The target was the colicin E3-like ribonuclease domain-containing protein from Mycobacteriales.

Target sequence (possibly a single domain of the protein): MTYTPLPRDSPFLAGLERVSRNGGPHRFRDDDYIYEYDPTHGGELEIYNRQGYHRGVANVMTGEVIKPAVKGRRIDV

Starting nanobody (VHH), numbered sequentially along the chain: QVQLQESGGGLVQAGGSLRLSCAASEHTKPLLIAGWFRQAPGKEREFVAAINLVDGSTYYADSVKGRFTISRDNAKRTQYLQMSSLKPEDTAVYYCAATLEGDRPLTPEGYLYWGQGTQVTVSS

In silico complex, binder last:
Amino acid sequence: MTYTPLPRDSPFLAGLERVSRNGGPHRFRDDDYIYEYDPTHGGELEIYNRQGYHRGVANVMTGEVIKPAVKGRRIDV
Amino acid sequence: QVQLQESGGGLVQAGGSLRLSCAASEHTKPLLIAGWFRQAPGKEREFVAAINLVDGSTYYADSVKGRFTISRDNAKRTQYLQMSSLKPEDTAVYYCAATLEGDRPLTPEGYLYWGQGTQVTVSS
């Protein structure tokens, strides 16, 4: 697999708050969800609720959901 | 902020048809499930139909199967409820709803975002 860098010009990401982090994936948020950029599958945006549970995968440019939640997948919040 | 707006409600004679539309605002949250619920006076809000926006899977209440069809146009961020063979018992306020959480598509508690409702009145 090849890595796809975070796009510079995503209209969807432009509407999100970027989360400052000391390491780890690029993270963004709005008032409902946390989004993490995954460069490994051609570039995808992993969606988590505010408690850190996975809720789906979105297109990084548009925010359109392309995959459903993966049970048990979570992040530290 | 997700804003859902219903349209297409109104007065129709029994046996008639209506198409309801539900449009989401352009800069919306990610959504997986879109649905319709209805509430008649003095009754609880009840499930009507839902669609998975990714794979197109549909769900219908038994009371509307074969008469109503839910569909979506993801490019327009709009979903539709085509209602046919309408009966007076279909009279209600119809609410569109949407959510990213796909584990409870048949219950109102499973939906995060709601429209204001549109009245459908079916006369005999």
């Amino acid at each position: 697999m090849t890595y796809t860098p975070l796009p510079r010009d995503s209209p969807f990401l432009a509407g999100l708050e970027r989360v400052s982090r000391n390491g780890g994936p690029h993270r963004f948020r709005d008032d409902d969800y946390i989004y993490e950029y995954d460069p490994t599958h051609g570039g995808e945006l992993e969606i988590y609720n505010r408690q850190g549970y996975h809720r789906g995968v979105a297109n990084v440019m548009t925010g359109e959901v392309i995959k459903p939640a993966v049970k048990g997948r979570r992040i530290d919040v | 902020q997700v804003q859902l707006q219903e349209s297409g409600g109104g007065l129709v004679q029994a046996g008639g048809s209506l198409r309801l539309s539900c449009a989401a605002s352009e800069h919306t949250k990610p959504l997986l499930i879109a649905g319709w619920f209805r509430q008649a006076p003095g009754k609880e809000r009840e499930f009507v139909a839902a669609i998975n926006l990714v794979d197109g899977s549909t769900y219908y209440a038994d009371s509307v199967k074969g008469r109503f069809t839910i569909s979506r146009d993801n490019a327009k961020r709009t979903q539709y409820l085509q209602m046919s063979s309408l009966k007076p018992e279909d009279t209600a306020v119809y609410y569109c709803a949407a959510t990213l959480e796909g584990d409870r598509p048949l219950t109102p508690e499973g939906y995060l975002y709601w429209g204001q409702g549109t009245q459908v009145t079916v006369s005999s």

All structures and binding effects described here are model predictions, and experiments might show otherwise.

## Variant 1: E101->L

The CDR3 substitution E101->L gave a large predicted loss relative to the starting design. Binder E101 had rested against target R55 and formed a salt bridge with it, whereas the variant could not be placed reliably on the target. Leucine has no charge to offer an arginine, so removal of the ion pair was the likely cause. The starting design remained the incumbent.

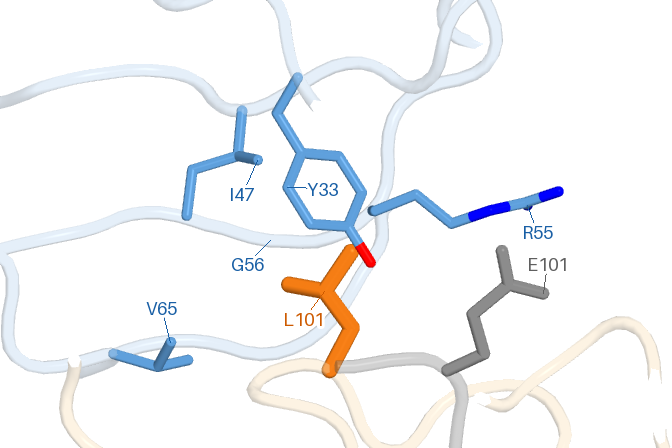
E101->L is shown near target Y33, I47, R55 and V65, with the old side chain in gray, the new one in orange and target residues in blue. Only one of the repeated predictions is pictured each time, with dashes for its possible hydrogen bonds; the text goes by what most predictions agree on, which may be fewer bonds.

## Variant 2: V54->L

In CDR2, V54->L was strongly favored by the calculation. The binder's valine had contacted target V65, while the leucine lay against target I66 and K67. Elsewhere, binder L112 gained contact with target D32, and binder L100 lost contact with V65. The additional carbon of leucine probably let it reach the nonpolar surface offered by I66 and the aliphatic stem of K67. This variant became the incumbent.

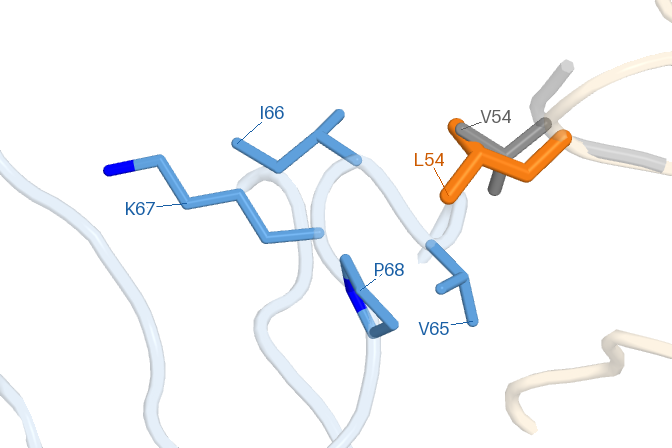
V54->L is shown beside target V65, I66, K67 and P68.

## Variant 3: H27->F

H27->F, in CDR1, left predicted affinity essentially unchanged. Neither the histidine nor the phenylalanine kept a persistent contact with the target, so the more hydrophobic ring apparently had nothing to bury itself against. The substitution was not carried forward.

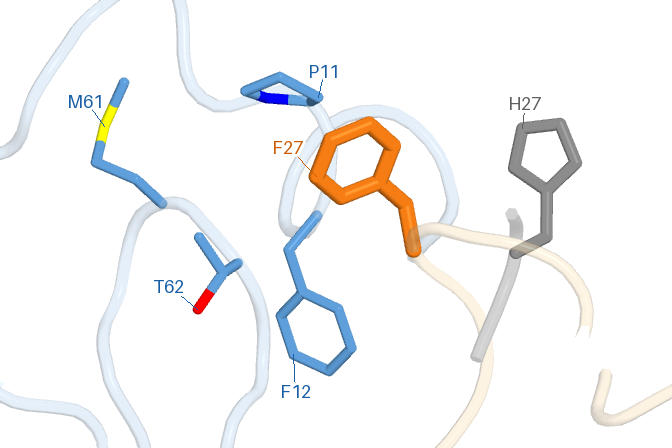
H27->F is shown with target P11, F12, M61 and T62, the old binder being superimposed on the new pose.

## Variant 4: L31->V/L100->S

Combining L31->V in CDR1 with L100->S in CDR3 was expected to reduce affinity sharply, and the pair was discarded. In the incumbent, binder L100 sat against target Y33, I47 and R55, while binder L31 only grazed target V65. The variant had no dependable binding pose. A small, polar serine would leave the surface under L100 poorly covered, which made it the more plausible cause, but the two substitutions were not separated.

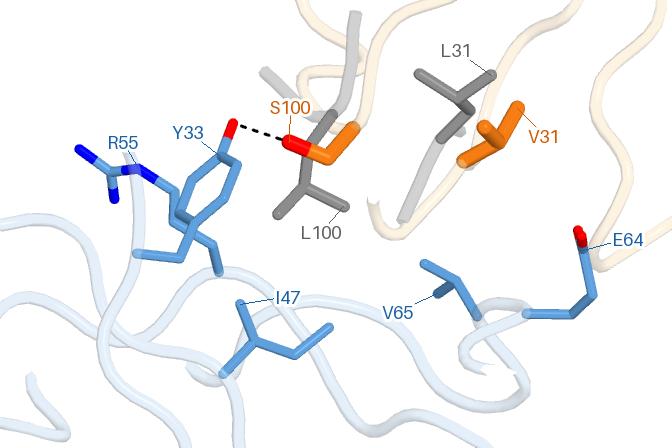
L31->V/L100->S is shown with target Y33, I47, R55, E64 and V65.

## Variant 5: L31->I/L100->K

A large predicted loss resulted from L31->I/L100->K. No well-defined complex emerged, so the new side chains could not be assigned contacts. Lysine at binder position 100 would bring a positive charge close to target R55 and onto the largely nonpolar surface of Y33 and I47 that leucine had covered. That mismatch was a reasonable explanation, although this variant alone could not exclude an effect of L31->I. The incumbent was retained.

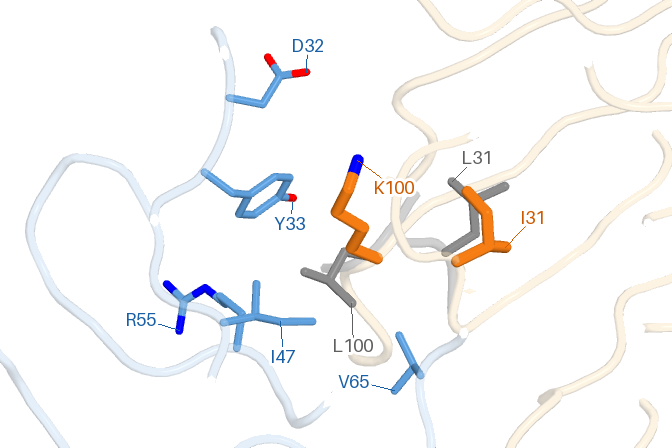
L31->I/L100->K is shown with target D32, Y33, I47, R55 and V65.

## Variant 6: L54->F

The calculation strongly disfavored L54->F. Binder L54 had contacted both target I66 and K67, but the phenylalanine kept only I66. A new hydrogen bond from binder R77 to the backbone of target T62 did not compensate. Since leucine had outperformed both a smaller and a larger hydrophobic residue, the site appeared to select for size and shape, with a flat, rigid ring fitting poorly. L54 was kept.

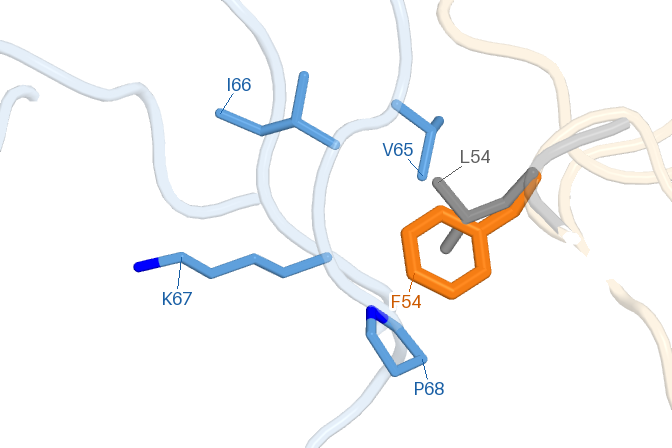
L54->F is shown against target V65, I66, K67 and P68.

## Variant 7: P30->M

P30->M, in CDR1, was expected to reduce affinity greatly. Binder P30 had nestled among target F12, Y33, Y35 and I47, and with methionine in its place the binding mode became uncertain. Proline presents a compact ring that packs well against aromatic side chains, and it also restricts the backbone. A long, flexible methionine may have sacrificed the fit, the loop conformation or both. The incumbent stood.

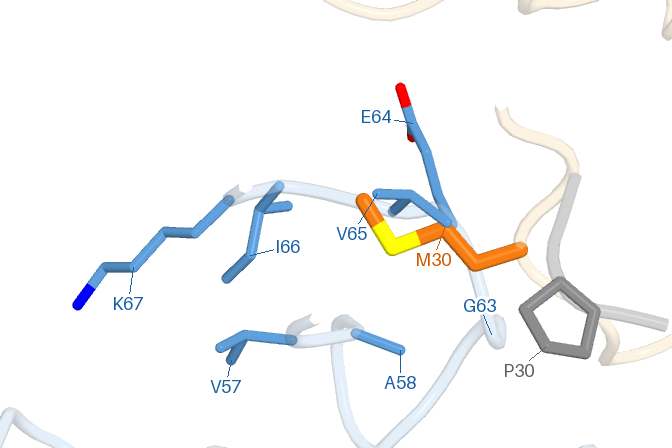
P30->M is shown with the variant overlaid on the earlier design's pose, near target V57, A58 and G63 through K67.

## Variant 8: L31->I

On its own, L31->I was neutral in the calculation and was not adopted. Like leucine, the isoleucine made only glancing contact with target V65, consistent with a peripheral position that accepted either isomer. This result also pointed to L100->K as the source of the predicted loss in variant 5.

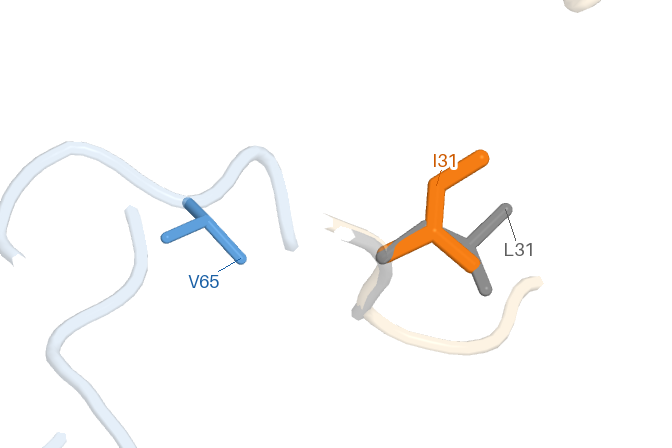
L31->I is shown next to target V65.

## Variant 9: P30->H

P30->H produced a large predicted loss. The packing of binder P30 against target F12, Y33, Y35 and I47 gave way to a complex that could not be modelled with confidence. Histidine is bulkier and more polar than proline and lacks its backbone constraint. Because hydrophobic methionine had also been disfavored, polarity alone was an unlikely explanation, and the shape or rigidity of proline seemed to matter. P30 was retained.

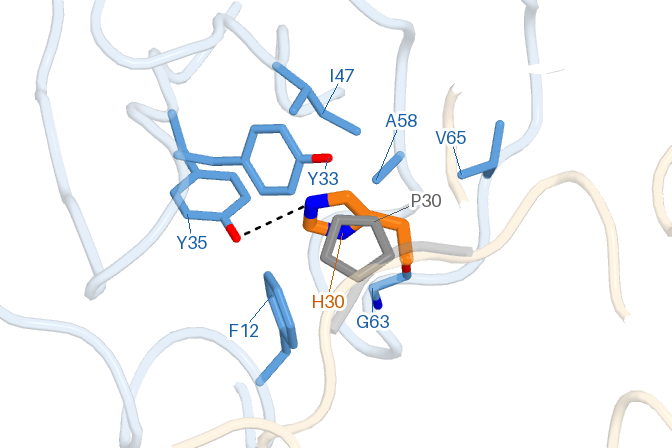
P30->H is shown among target F12, Y33, Y35, I47 and V65.

## Variant 10: L112->K

A predicted gain came from L112->K in CDR3. The binder's leucine had lain against target D32 without complementing its charge. Lysine preserved that contact and added a salt bridge to D32, while binder E101 gained contact with target Y33. The benefit probably arose from placing a positive side chain beside the acidic target loop formed by D30, D31 and D32. The variant, carrying V54->L/L112->K, became the incumbent.

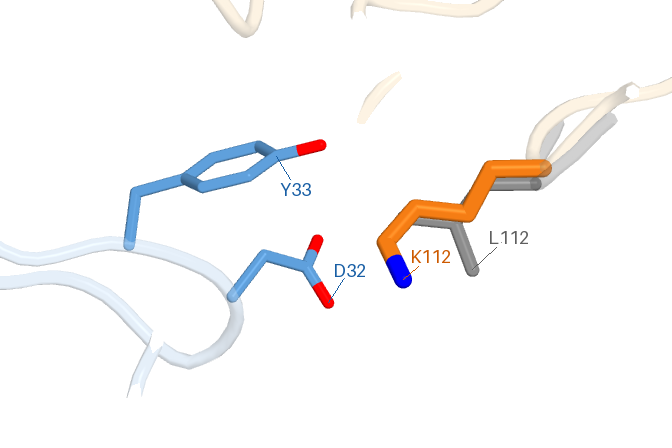
L112->K is shown beside target D32 and Y33.

## Variant 11: L54->Y

L54->Y was heavily disfavored by the calculation, leaving the incumbent in place. As phenylalanine had done, tyrosine touched target I66 but gave up the contact with K67. Binder E101 also lost its packing against target R55. The similar behavior of the two aromatic residues supported the inference that a ring was the wrong shape for this site, with or without a hydroxyl group.

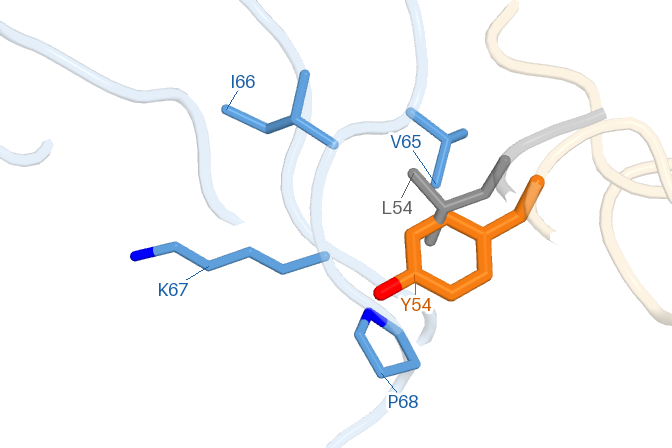
L54->Y is shown with target V65, I66, K67 and P68.

## Variant 12: L31->S/K112->G

The double substitution L31->S/K112->G led to a large predicted loss and was rejected. Glycine at binder position 112 removed both the packing and the salt bridge with target D32, while serine at position 31 still just brushed target V65. Binder P30 exchanged contact with target Y33 for F12, and binder E101 also lost contact with Y33. The missing interaction with D32 was the most visible change, but either substitution could have altered the conformation of its loop, and their effects were not resolved.

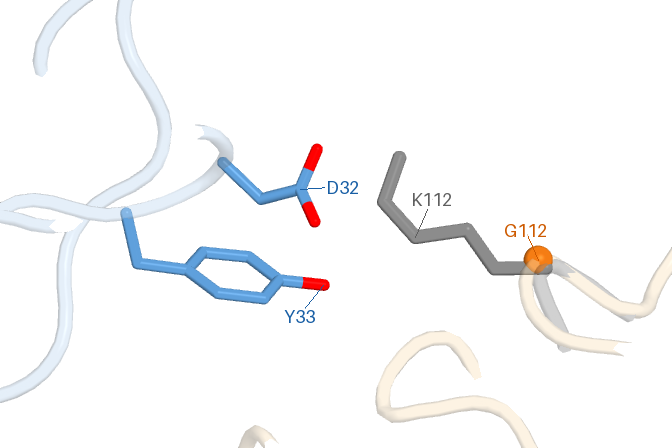
The K112->G substitution is shown with target D32 and Y33.

## Variant 13: K29->G/L54->F

K29->G in CDR1, combined with L54->F, was expected to reduce affinity substantially. Binder K29 had lain along target D30 and formed salt bridges with D31 and D32, and binder L54 had covered target I66 and K67. The variant yielded no trustworthy pose. Glycine would abolish those ion pairs, but L54->F alone had already caused a large predicted loss, so the cost of K29->G could not be determined. Neither substitution was kept.

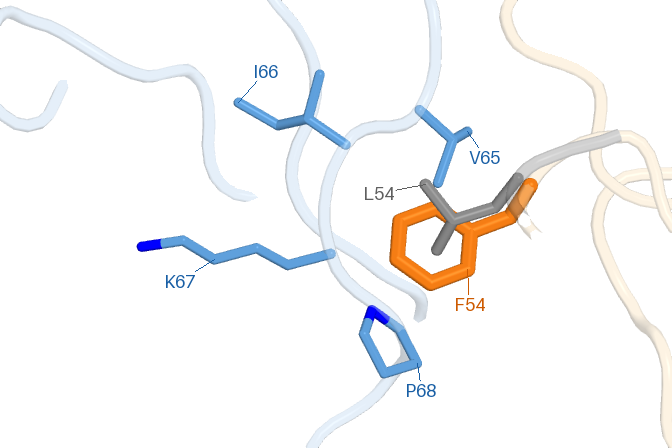
The L54->F substitution of this variant is shown near target V65, I66, K67 and P68.

## Variant 14: H27->F

Tested again, now in the presence of K112, H27->F gave no appreciable predicted change. Binder H27 touched target G15 in this incumbent, whereas phenylalanine had no consistent partner. The contact with G15 therefore seemed to contribute little, and the histidine was left in place.

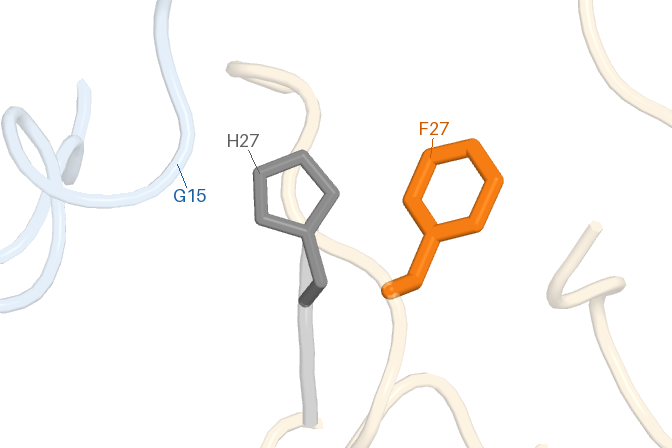
H27->F is shown near target G15.

## Variant 15: L31->Q

L31->Q was disfavored by the calculation and was not carried forward. Glutamine remained at the very edge of target V65, as leucine had, and binder E101 lost contact with target Y33. The contacts at position 31 did not explain the result. Given that isoleucine had been tolerated, a hydrophobic residue there may have helped indirectly by supporting the binder's own loops.

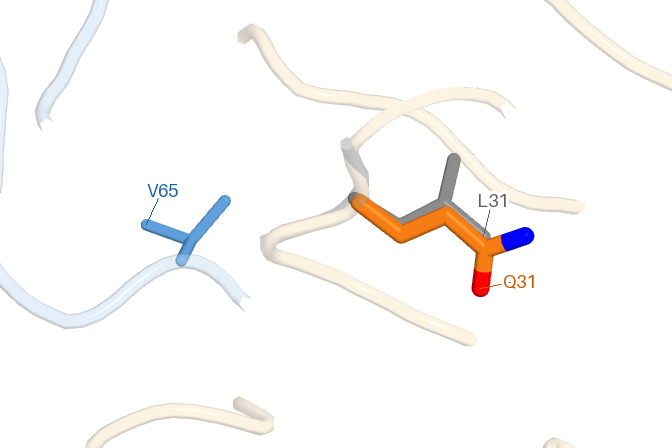
L31->Q is shown alongside target V65.

## Variant 16: Y113->N

In CDR3, Y113->N resulted in a predicted loss. Binder Y113 had formed a hydrogen bond with target D32, but asparagine made no lasting contact with the target. Binder P30 shifted from target Y33 to F12, binder E101 lost its packing on target R55, and binder N74 gained a hydrogen bond to target E64. Although asparagine can donate hydrogen bonds, it was probably too short to reach D32. The incumbent was unchanged.

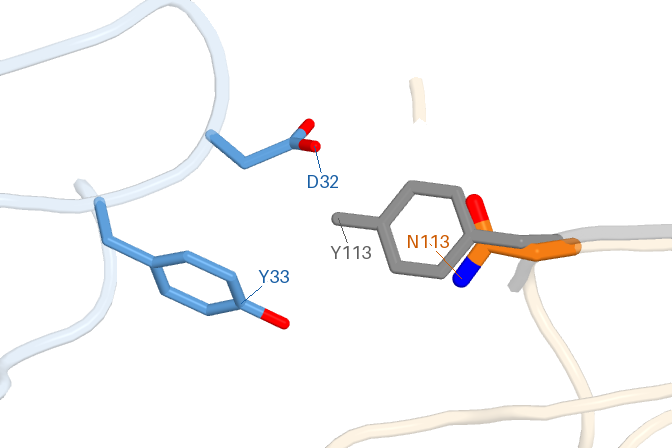
Y113->N is shown with target D32 and Y33.

## Variant 17: T28->F/K29->R

The adjacent CDR1 substitutions T28->F/K29->R were expected to enhance affinity. Binder T28 had skimmed target F12, whereas F28 had no stable target contact. R29 kept the packing on target D30 and formed salt bridges with D30 and D32, where lysine had paired with D31 and D32. Binder H27 gained contact with target P11 and F12, and binder P30 moved from Y33 to F12. The broad guanidinium group of arginine may have suited the acidic loop better, or F28 may have repositioned CDR1; neither substitution was tested alone. Both were carried forward.

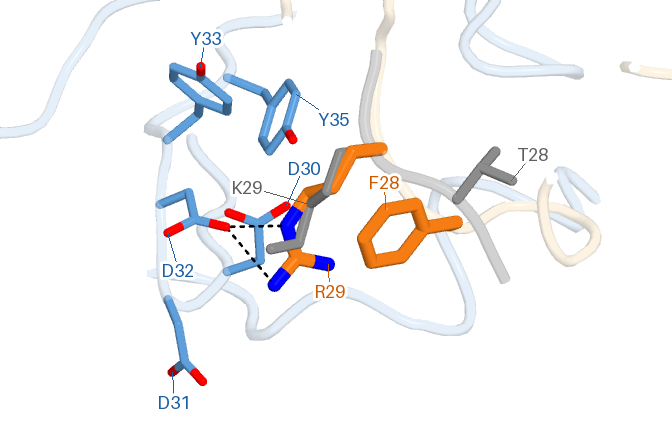
T28->F/K29->R is shown with target D30, D31, D32, Y33 and Y35.

## Final design and target preferences

Variant 17 was the best design overall. It carried T28->F/K29->R/V54->L/L112->K, had a confidently modelled interface and showed a large predicted gain over the starting nanobody.

Final sequence: QVQLQESGGGLVQAGGSLRLSCAASEHFRPLLIAGWFRQAPGKEREFVAAINLLDGSTYYADSVKGRFTISRDNAKRTQYLQMSSLKPEDTAVYYCAATLEGDRPLTPEGYKYWGQGTQVTVSS

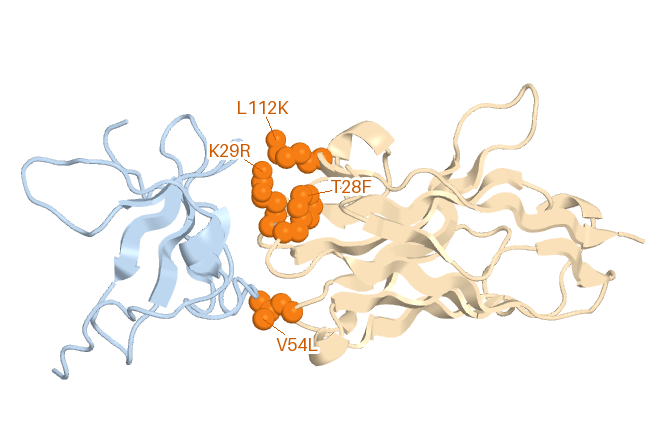
The whole final complex is shown with the target in pale blue, the binder in pale orange and the side chains that differ from the start as orange spheres.

The predictions favored charge complementarity around a closely fitted nonpolar center. The target's acidic loop, D30 to D32, was best matched by positive side chains at binder positions 29 and 112, together with a long hydrogen-bond donor, tyrosine, at 113. In the final model R29 made the salt bridges to this loop, while K112 contacted D32 without retaining its earlier ion pair. Target R55 called for the opposite charge, supplied by binder E101, which also hydrogen-bonded to target Y33.

At the center, the calculation preferred binder P30 against target F12, Y35 and I47, and binder L100 against target Y33, I47 and R55. Target I66 and K67 were best served by a medium-sized aliphatic residue, leucine, at binder position 54. At the margin, binder position 31 accepted leucine or isoleucine, and phenylalanine offered no advantage at 27.

The changes to avoid, according to the predictions, were aromatic rings at binder position 54, methionine or histidine in place of P30, leucine in place of E101, glutamine at 31 and asparagine at 113. Serine or lysine at 100 and glycine at 29 or 112 also appeared unfavorable, although these were seen only in double substitutions.